The starting design was a 125-residue nanobody (VHH) that had no reliably predicted position on its target, the bacterial RNA-binding protein Hfq. All structures and binding effects described here were predicted by computation, and none was measured in a laboratory.

Target sequence: MSKVNIQDVFLNAVRKDKIPITIYTMNGVKIMGNVISFDTFTVMLNTNVGQQLIFKHAVSTIIPSKNVSLMIEDDPKVKPASDNGQESK

Starting nanobody: DVQLVESGGGLVQPGGSLRLSCAASGRPVSTLPIGWFRQAPGKEREFVVAIAPTGYTFDAVSLEGRFTISRDNAKNTVYLQINSLRPEDTAVYYCASEDPSEPGNVREPDFYAYWGQGTLVTVSS

The predicted pose of the binder on its target:
Amino acid sequence: MSKVNIQDVFLNAVRKDKIPITIYTMNGVKIMGNVISFDTFTVMLNTNVGQQLIFKHAVSTIIPSKNVSLMIEDDPKVKPASDNGQESK
Amino acid sequence: DVQLVESGGGLVQPGGSLRLSCAASGRPVSTLPIGWFRQAPGKEREFVVAIAPTGYTFDAVSLEGRFTISRDNAKNTVYLQINSLRPEDTAVYYCASEDPSEPGNVREPDFYAYWGQGTLVTVSS
């Protein structure tokens, strides 16, 4: 994986930790609930009035109910053992 | 509860600019959806612009970007900048808010439970 998709990292974190979120859509609709699942284009949200499938391109901003820890980093396995160069330290 | 007080209205000439203020108390504005609406004589209340707690903004397309919302968290105040004023912008301008826990549409007046008393803007030729 050559690049980090922050959307997917964020959505997966709130899904796994069951952190409720608030979504504002581009047209101003405010929706609150928990992420059930998501794919490249959509997010399935469980809300107090039922399940809603939201297209990612219609989302303007998302607010988690509490801070989310994102593990965005260079994986140590990505540092190639190119030659023995290194060093260490 | 949230309390909202608008100020800054007055008489301006066409083509001018005006900045309205909405001073909030009771909750930090950084946690609230805040909207601006206006009501001209004999008309229904019309959506102008809103700001989400994240700072993302929503505006009425029909107003062609002449209305800009901003906020100052240190002063707990939201602003409406009105540019290129026209006579049809004459109205009472209201700011409004709602509890962070309420779902709805920020463009709809019925979403908001808390309203200011309004400030009159008059654009005269």

Residues were numbered sequentially along each chain, without an antibody numbering scheme. A script chose the mutations, all in the nanobody's complementarity-determining regions (CDRs). Each mutant was built from and compared with the best design so far, termed the reference, which at first was the starting design.

Tyr56His, placed in CDR2 of the reference, was predicted to be unfavorable to binding. Histidine kept an aromatic ring at this position but made it smaller and more polar. Neither design could be placed reliably on Hfq, so no particular contact accounted for the decline.

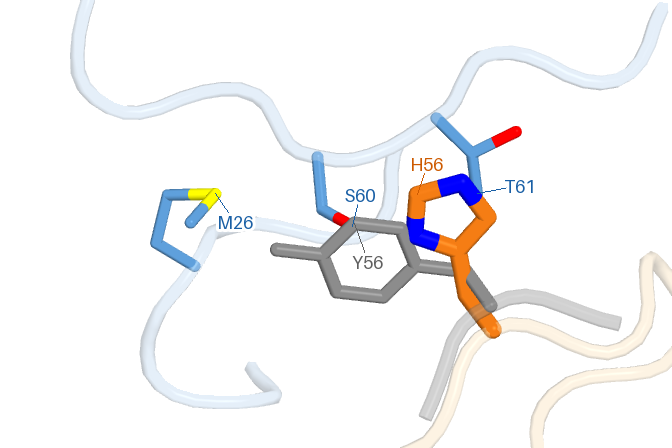
Tyr56His near Hfq Met26, Ser60 and Thr61, with the old side chain gray, the new one orange and target residues blue, as in all close-ups. Throughout, dashed lines are the polar contacts of just the one model drawn; the description keeps to bonds found in a majority of the models.

The Thr54Leu mutant was modelled as a weaker binder than the reference. This CDR2 mutation exchanged a small side chain capable of hydrogen bonding for a larger hydrocarbon. The hydroxyl may have been useful, but with the docking uncertain before and after, that remained conjecture.

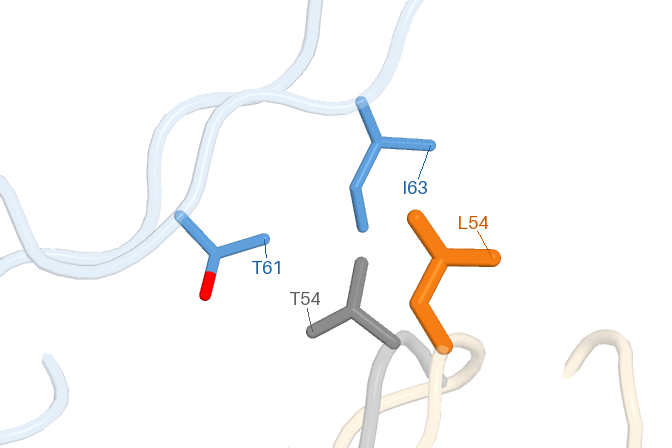
Thr54Leu beside Hfq Thr61 and Ile63.

With Phe58Met/Gly104Ser, the computed association with Hfq deteriorated. CDR2 lost a flat aromatic ring, and CDR3 lost some of the backbone freedom peculiar to glycine. No dependable binding mode emerged, and the effects of the two mutations could not be separated.

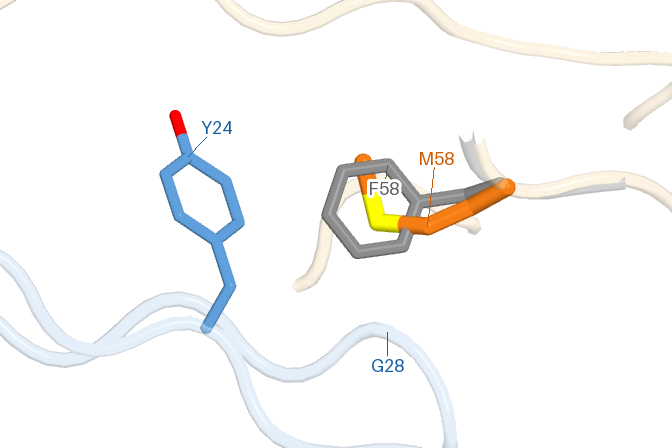
Phe58Met with Hfq Tyr24 and Gly28, the earlier binder superposed on the mutant's pose.

In predicted binding, the Pro53Phe mutant was impaired. Proline restricts the backbone, so a bulky phenylalanine could have changed both the shape and the stiffness of CDR2. The complex stayed too poorly defined to test this idea.

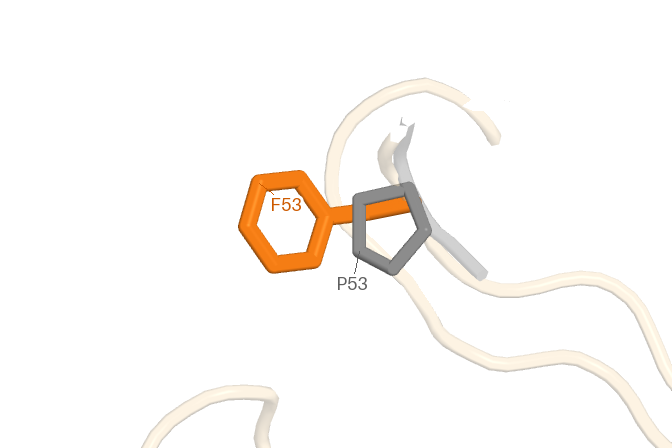
Pro53Phe, with the earlier binder superposed on the mutant's pose and no target residue near enough to draw.

Modelled binding with Tyr56Trp held at about the same level, and the reference was kept. The larger aromatic ring was apparently tolerated in CDR2, but it did not settle the nanobody on any part of Hfq.

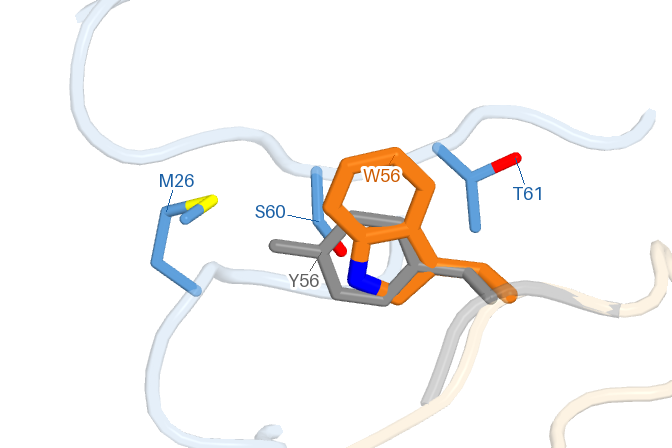
Tyr56Trp alongside Hfq Met26, Ser60 and Thr61.

For the Tyr56Thr/Pro100Leu mutant, the predicted affinity held roughly steady. Unlike the reference, it did show identifiable contacts: Thr56 in CDR2 grazed Hfq Ser60 and Thr61, and the backbone of Leu100 in CDR3 hydrogen-bonded to Hfq Lys30. These brought no clear advantage, and neither mutation was carried forward.

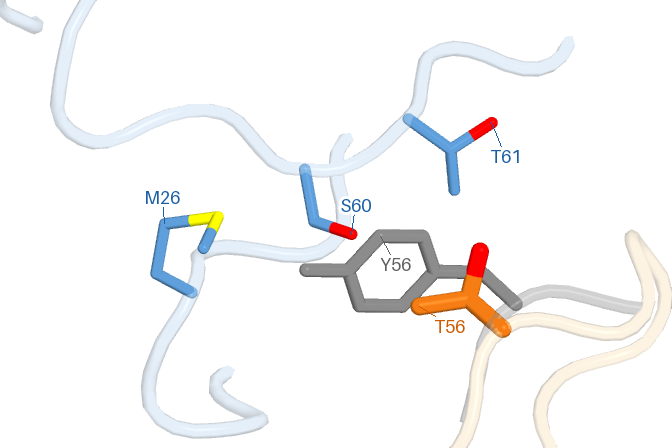
Tyr56Thr from the double mutant, with Hfq Met26, Ser60 and Thr61.

Introduced into the reference, Tyr56Gln/Arg107Gln appeared unfavorable to binding in the prediction. Neutral amides replaced an aromatic ring in CDR2 and a positive charge in CDR3. Either loss might have mattered, and the unresolved docking offered no way to choose between them.

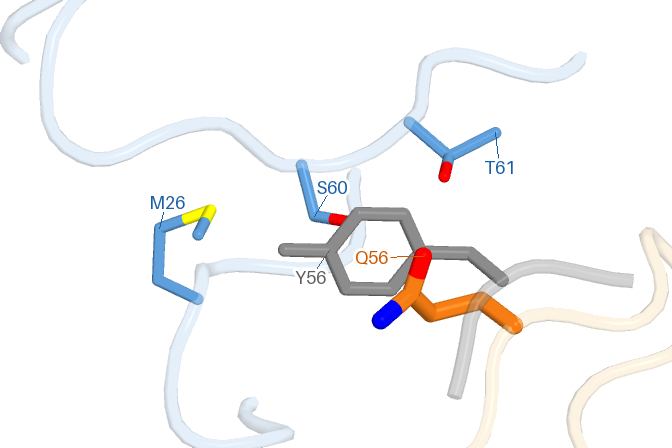
Tyr56Gln near Hfq Met26, Ser60 and Thr61.

The single Tyr56Thr mutant, also built from the starting design, was computed to be the weaker binder. Its position on Hfq was uncertain. Since Tyr56Thr/Pro100Leu had matched the reference, Pro100Leu probably offset the cost of threonine in that pair.

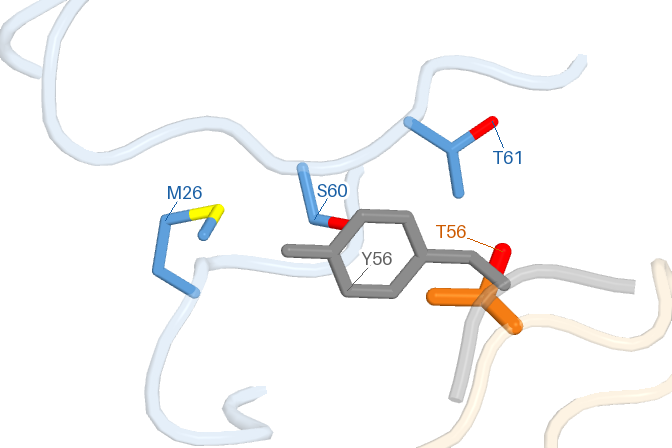
Tyr56Thr alone, with Hfq Met26, Ser60 and Thr61.

With Ala52Pro/Pro103His, association with the target was predicted to deteriorate. One proline entered CDR2, directly before the nanobody's Pro53, and another left CDR3. Either loop could have been reshaped, but there were no trustworthy contacts to explain the result.

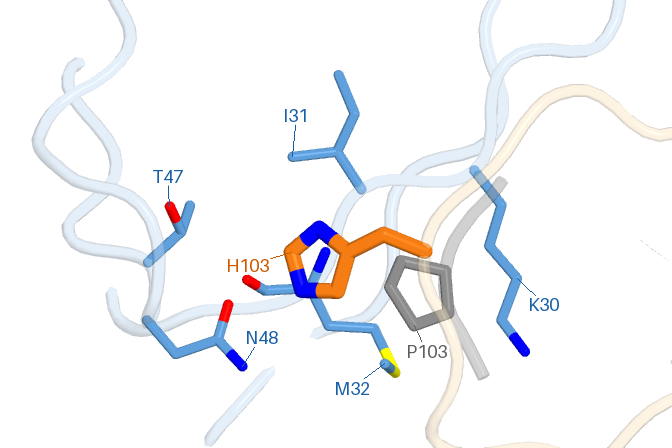
Pro103His with Hfq Lys30, Ile31, Met32, Thr47 and Asn48.

The Gly104Tyr mutant was impaired in modelled binding, and it too lacked a well-defined site. Glycine fits tight turns and cramped spaces that exclude other residues, so this part of CDR3 may have been unable to accommodate a large ring.

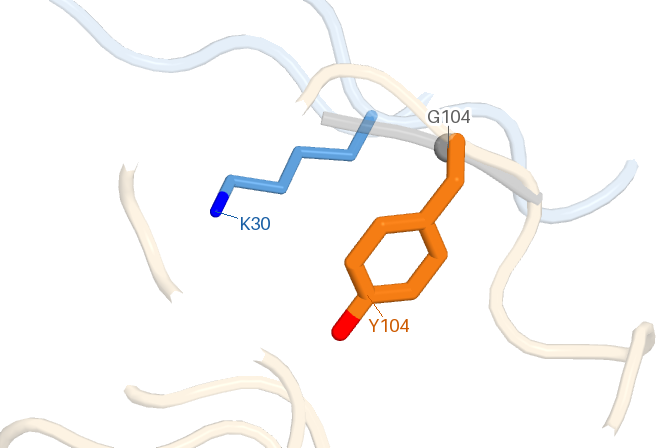
Gly104Tyr next to Hfq Lys30.

Predicted binding with Glu98Asp improved greatly, and this mutant became the reference. The previously unplaced nanobody now had a defined position against strands of Hfq, where Asp98 in CDR3 formed a salt bridge with Hfq Lys30. The same lysine engaged the CDR3 backbone at Pro100, Glu102 and Gly104. Aspartate carries the same charge as glutamate but is one methylene shorter, which pointed to geometry as the cause. The shorter side chain plausibly held its carboxylate where the lysine could reach both it and the surrounding loop.

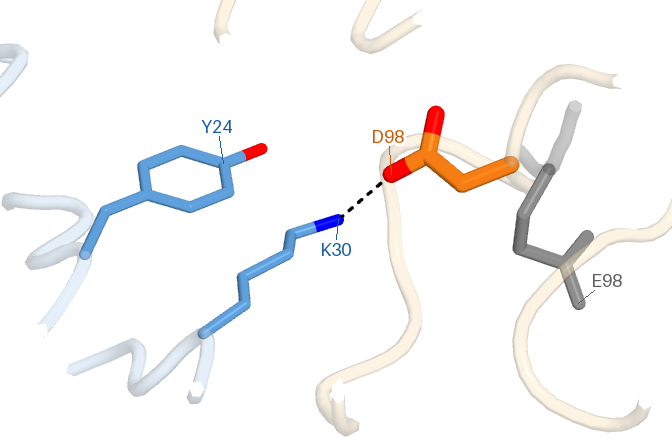
Glu98Asp with Hfq Tyr24 and Lys30.

For the Asp98Glu/Glu102Arg mutant, the computed affinity declined sharply. In the reference, Hfq Lys30 had been held by the Asp98 salt bridge and a hydrogen bond from the Glu102 backbone, whereas the mutant no longer docked convincingly. Restoring glutamate at position 98 was probably sufficient to explain this, although a positive arginine near the lysine could have added to the penalty.

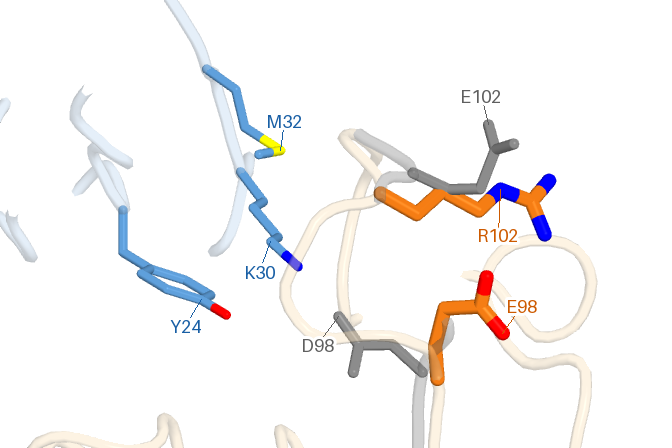
Asp98Glu/Glu102Arg with Hfq Tyr24, Lys30 and Met32.

Pro100Ile/Ser101Thr, placed in the reference, was predicted to be highly unfavorable to binding. The backbone of Pro100 had hydrogen-bonded to Hfq Lys30 and Ser101 had lightly brushed Hfq Met32, but the mutant had no reliable binding mode. Isoleucine and threonine both branch close to the backbone, and side by side they may have distorted this turn of CDR3. Their individual effects were not resolved.

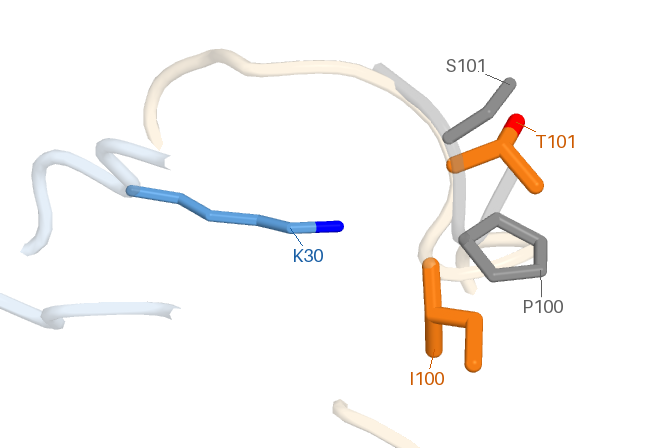
Pro100Ile/Ser101Thr beside Hfq Lys30.

The Pro53Ser/Pro103Ser mutant was modelled as by far the weaker binder, and its placement became uncertain. In the reference, Pro53 in CDR2 had rested against Hfq Tyr24 and Ile63, and Pro103 in CDR3 against Hfq Met32. Small, polar serines would be expected to match these largely nonpolar surfaces poorly and to loosen the loops, though either mutation might have caused most of the loss.

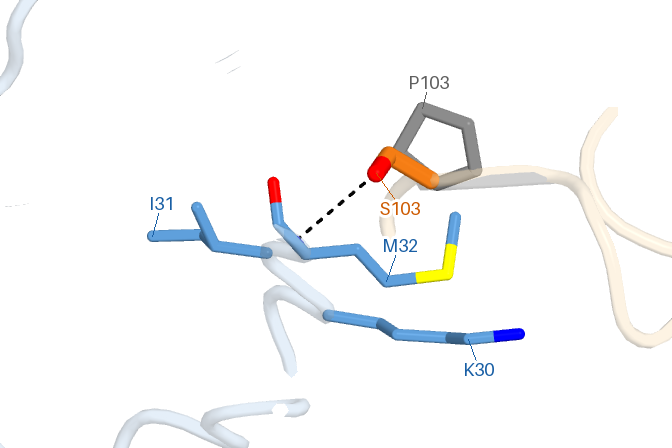
Pro103Ser with Hfq Lys30, Ile31 and Met32.

With Glu102Ala, the predicted association held about level, and the reference stayed as it was. Ala102 made the same hydrogen bond to Hfq Lys30 that Glu102 had made. Because that bond came from the CDR3 backbone, the glutamate side chain and its charge appeared dispensable.

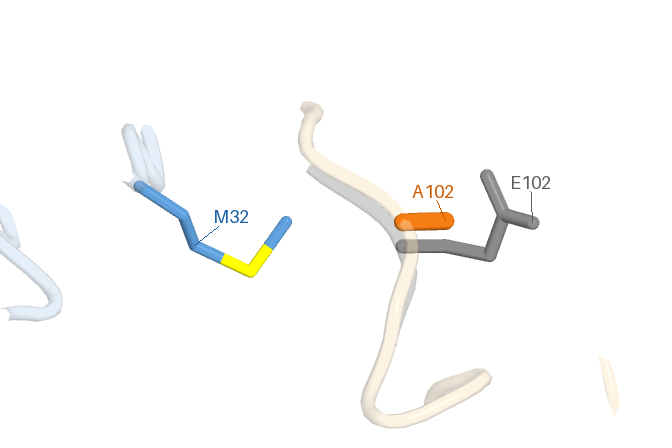
Glu102Ala near Hfq Met32.

In computed binding, the Ser101Phe/Gly104Glu mutant was severely impaired and could no longer be positioned with confidence. Ser101 had only skimmed Hfq Met32, whereas Gly104 had joined Hfq Lys30 through a hydrogen bond between their backbones. So close an approach may leave no room for a side chain, consistent with the earlier declines of mutants carrying serine or tyrosine at position 104. A contribution from the bulky Phe101 could not be excluded.

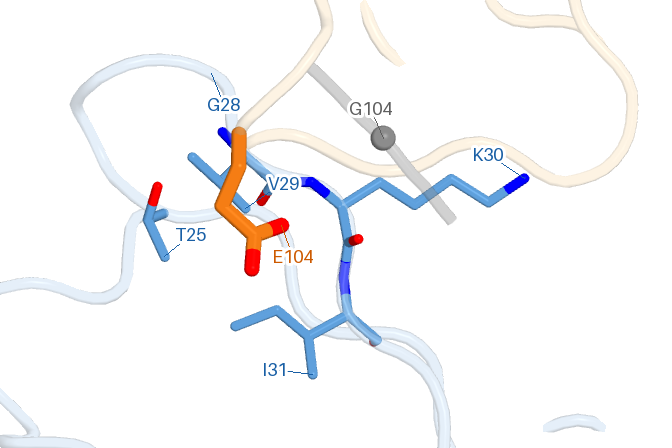
Gly104Glu with Hfq Thr25, Gly28, Val29, Lys30 and Ile31, the mutant superposed on the earlier design's pose.

Modelled binding with Pro33Leu/Tyr56Val improved, and both mutations joined Glu98Asp in the reference. In CDR1, Pro33 had scarcely reached Hfq Tyr24, while the longer Leu33 packed against it. In CDR2, Tyr56 had lain against Hfq Ser60, and the compact Val56 met Hfq Thr61 instead. The nanobody's Thr54 lost its hydrogen bond to that threonine. Better nonpolar coverage of the target's tyrosine may have outweighed this loss, but neither mutation was tested alone.

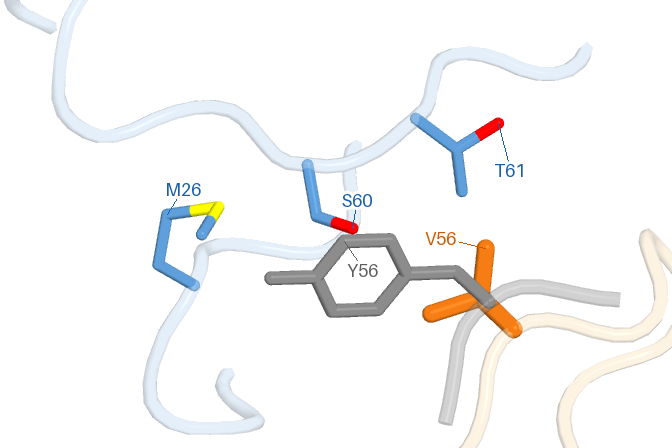
Tyr56Val alongside Hfq Met26, Ser60 and Thr61.

For the Phe58Trp/Ser101Asp mutant, the predicted affinity improved, and it became the reference. Trp58 in CDR2 kept the packing of Phe58 against Hfq Tyr24 and Gly28 and added hydrogen bonding to the target backbone at Thr25 and Met26, made possible by an indole NH that phenylalanine lacks. Asp101 in CDR3, like the serine before it, made only glancing contact with Hfq Lys30 and Met32, although its charge might have complemented the lysine.

Neighboring contacts also shifted. The nanobody's Thr54 settled against Hfq Tyr24 and regained its hydrogen bond to Hfq Thr61, while its Pro53, Val56 and Val106 lost their packing against Hfq Ile63, Thr61 and Tyr24, respectively. The new hydrogen bonds offered a plausible explanation, but the gain could be assigned only to the pair of mutations.

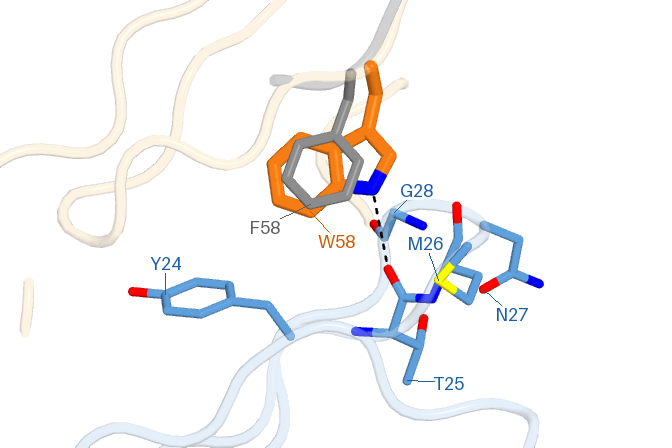
Phe58Trp with Hfq Tyr24, Thr25, Met26, Asn27 and Gly28.

In this reference, Trp58Ile/Glu102Arg was computed to be strongly unfavorable to binding, and the docking became unreliable. Isoleucine offered neither the broad ring that had covered Hfq Tyr24 and Gly28 nor a side-chain donor for the target backbone. Glu102 had bonded to Hfq Lys30 through its backbone and had earlier proved replaceable by alanine, but arginine might have repelled the lysine. Either mutation, or both, could have been responsible.

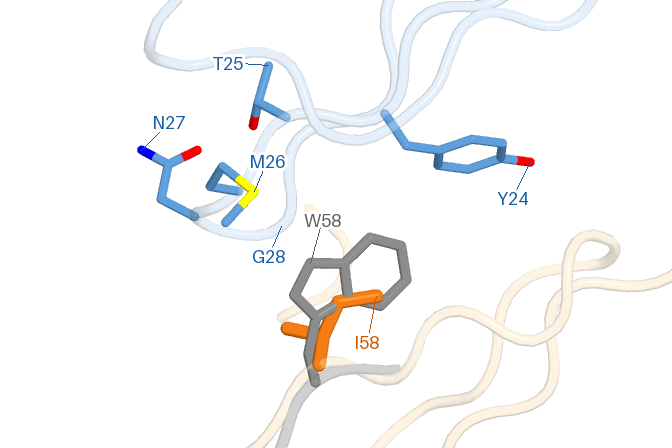
Trp58Ile with Hfq Tyr24, Thr25, Met26, Asn27 and Gly28.

The best design overall was Pro33Leu/Tyr56Val/Phe58Trp/Glu98Asp/Ser101Asp. It was predicted to bind far better than the starting nanobody, and its interface was modelled with moderate confidence.

Final nanobody: DVQLVESGGGLVQPGGSLRLSCAASGRPVSTLLIGWFRQAPGKEREFVVAIAPTGVTWDAVSLEGRFTISRDNAKNTVYLQINSLRPEDTAVYYCASDDPDEPGNVREPDFYAYWGQGTLVTVSS

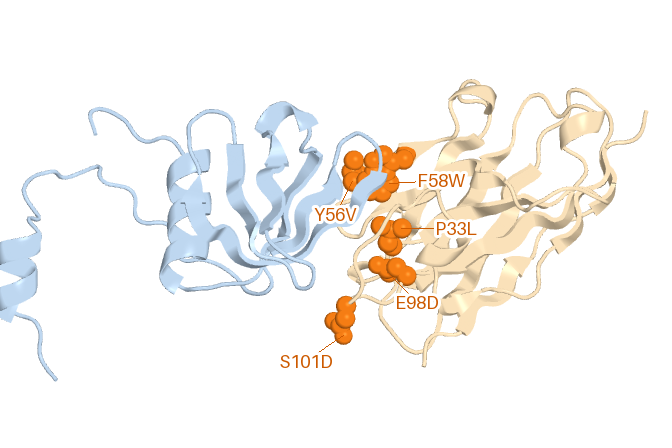
The whole final complex, with Hfq pale blue, the nanobody pale orange and the side chains that differ from the start as orange spheres.

Taken together, the predictions favored a binder that engaged Hfq Lys30 with polar groups and covered Hfq Tyr24 with mostly nonpolar ones. At the lysine, the clearest preference was for a short acidic side chain, aspartate rather than glutamate, at nanobody position 98. The backbones of nanobody Asp99, Pro100, Glu102 and Gly104 added hydrogen bonds to this lysine, and Phe111 lay against it. Elsewhere in CDR3, Pro103 covered Hfq Met32, while Val106 and Arg107 bonded to the target backbone at Gly28 and Asn27, respectively. Around the tyrosine, the favored nanobody residues were an aliphatic Leu33, compact Ala52 and Pro53, a Thr54 able to hydrogen-bond to Hfq Thr61, and a Trp58 that combined an aromatic face with a hydrogen-bond donor.

The predictions argued against histidine or threonine alone at nanobody position 56, and against Pro53Phe, Thr54Leu and Gly104Tyr. With less certainty, since the evidence came from double mutants, they also disfavored losing the ring at position 58, replacing Pro103, placing β-branched residues at both 100 and 101, or putting arginine at 102. Above all, they favored keeping Asp98 within a CDR3 loop whose backbone could close around Hfq Lys30.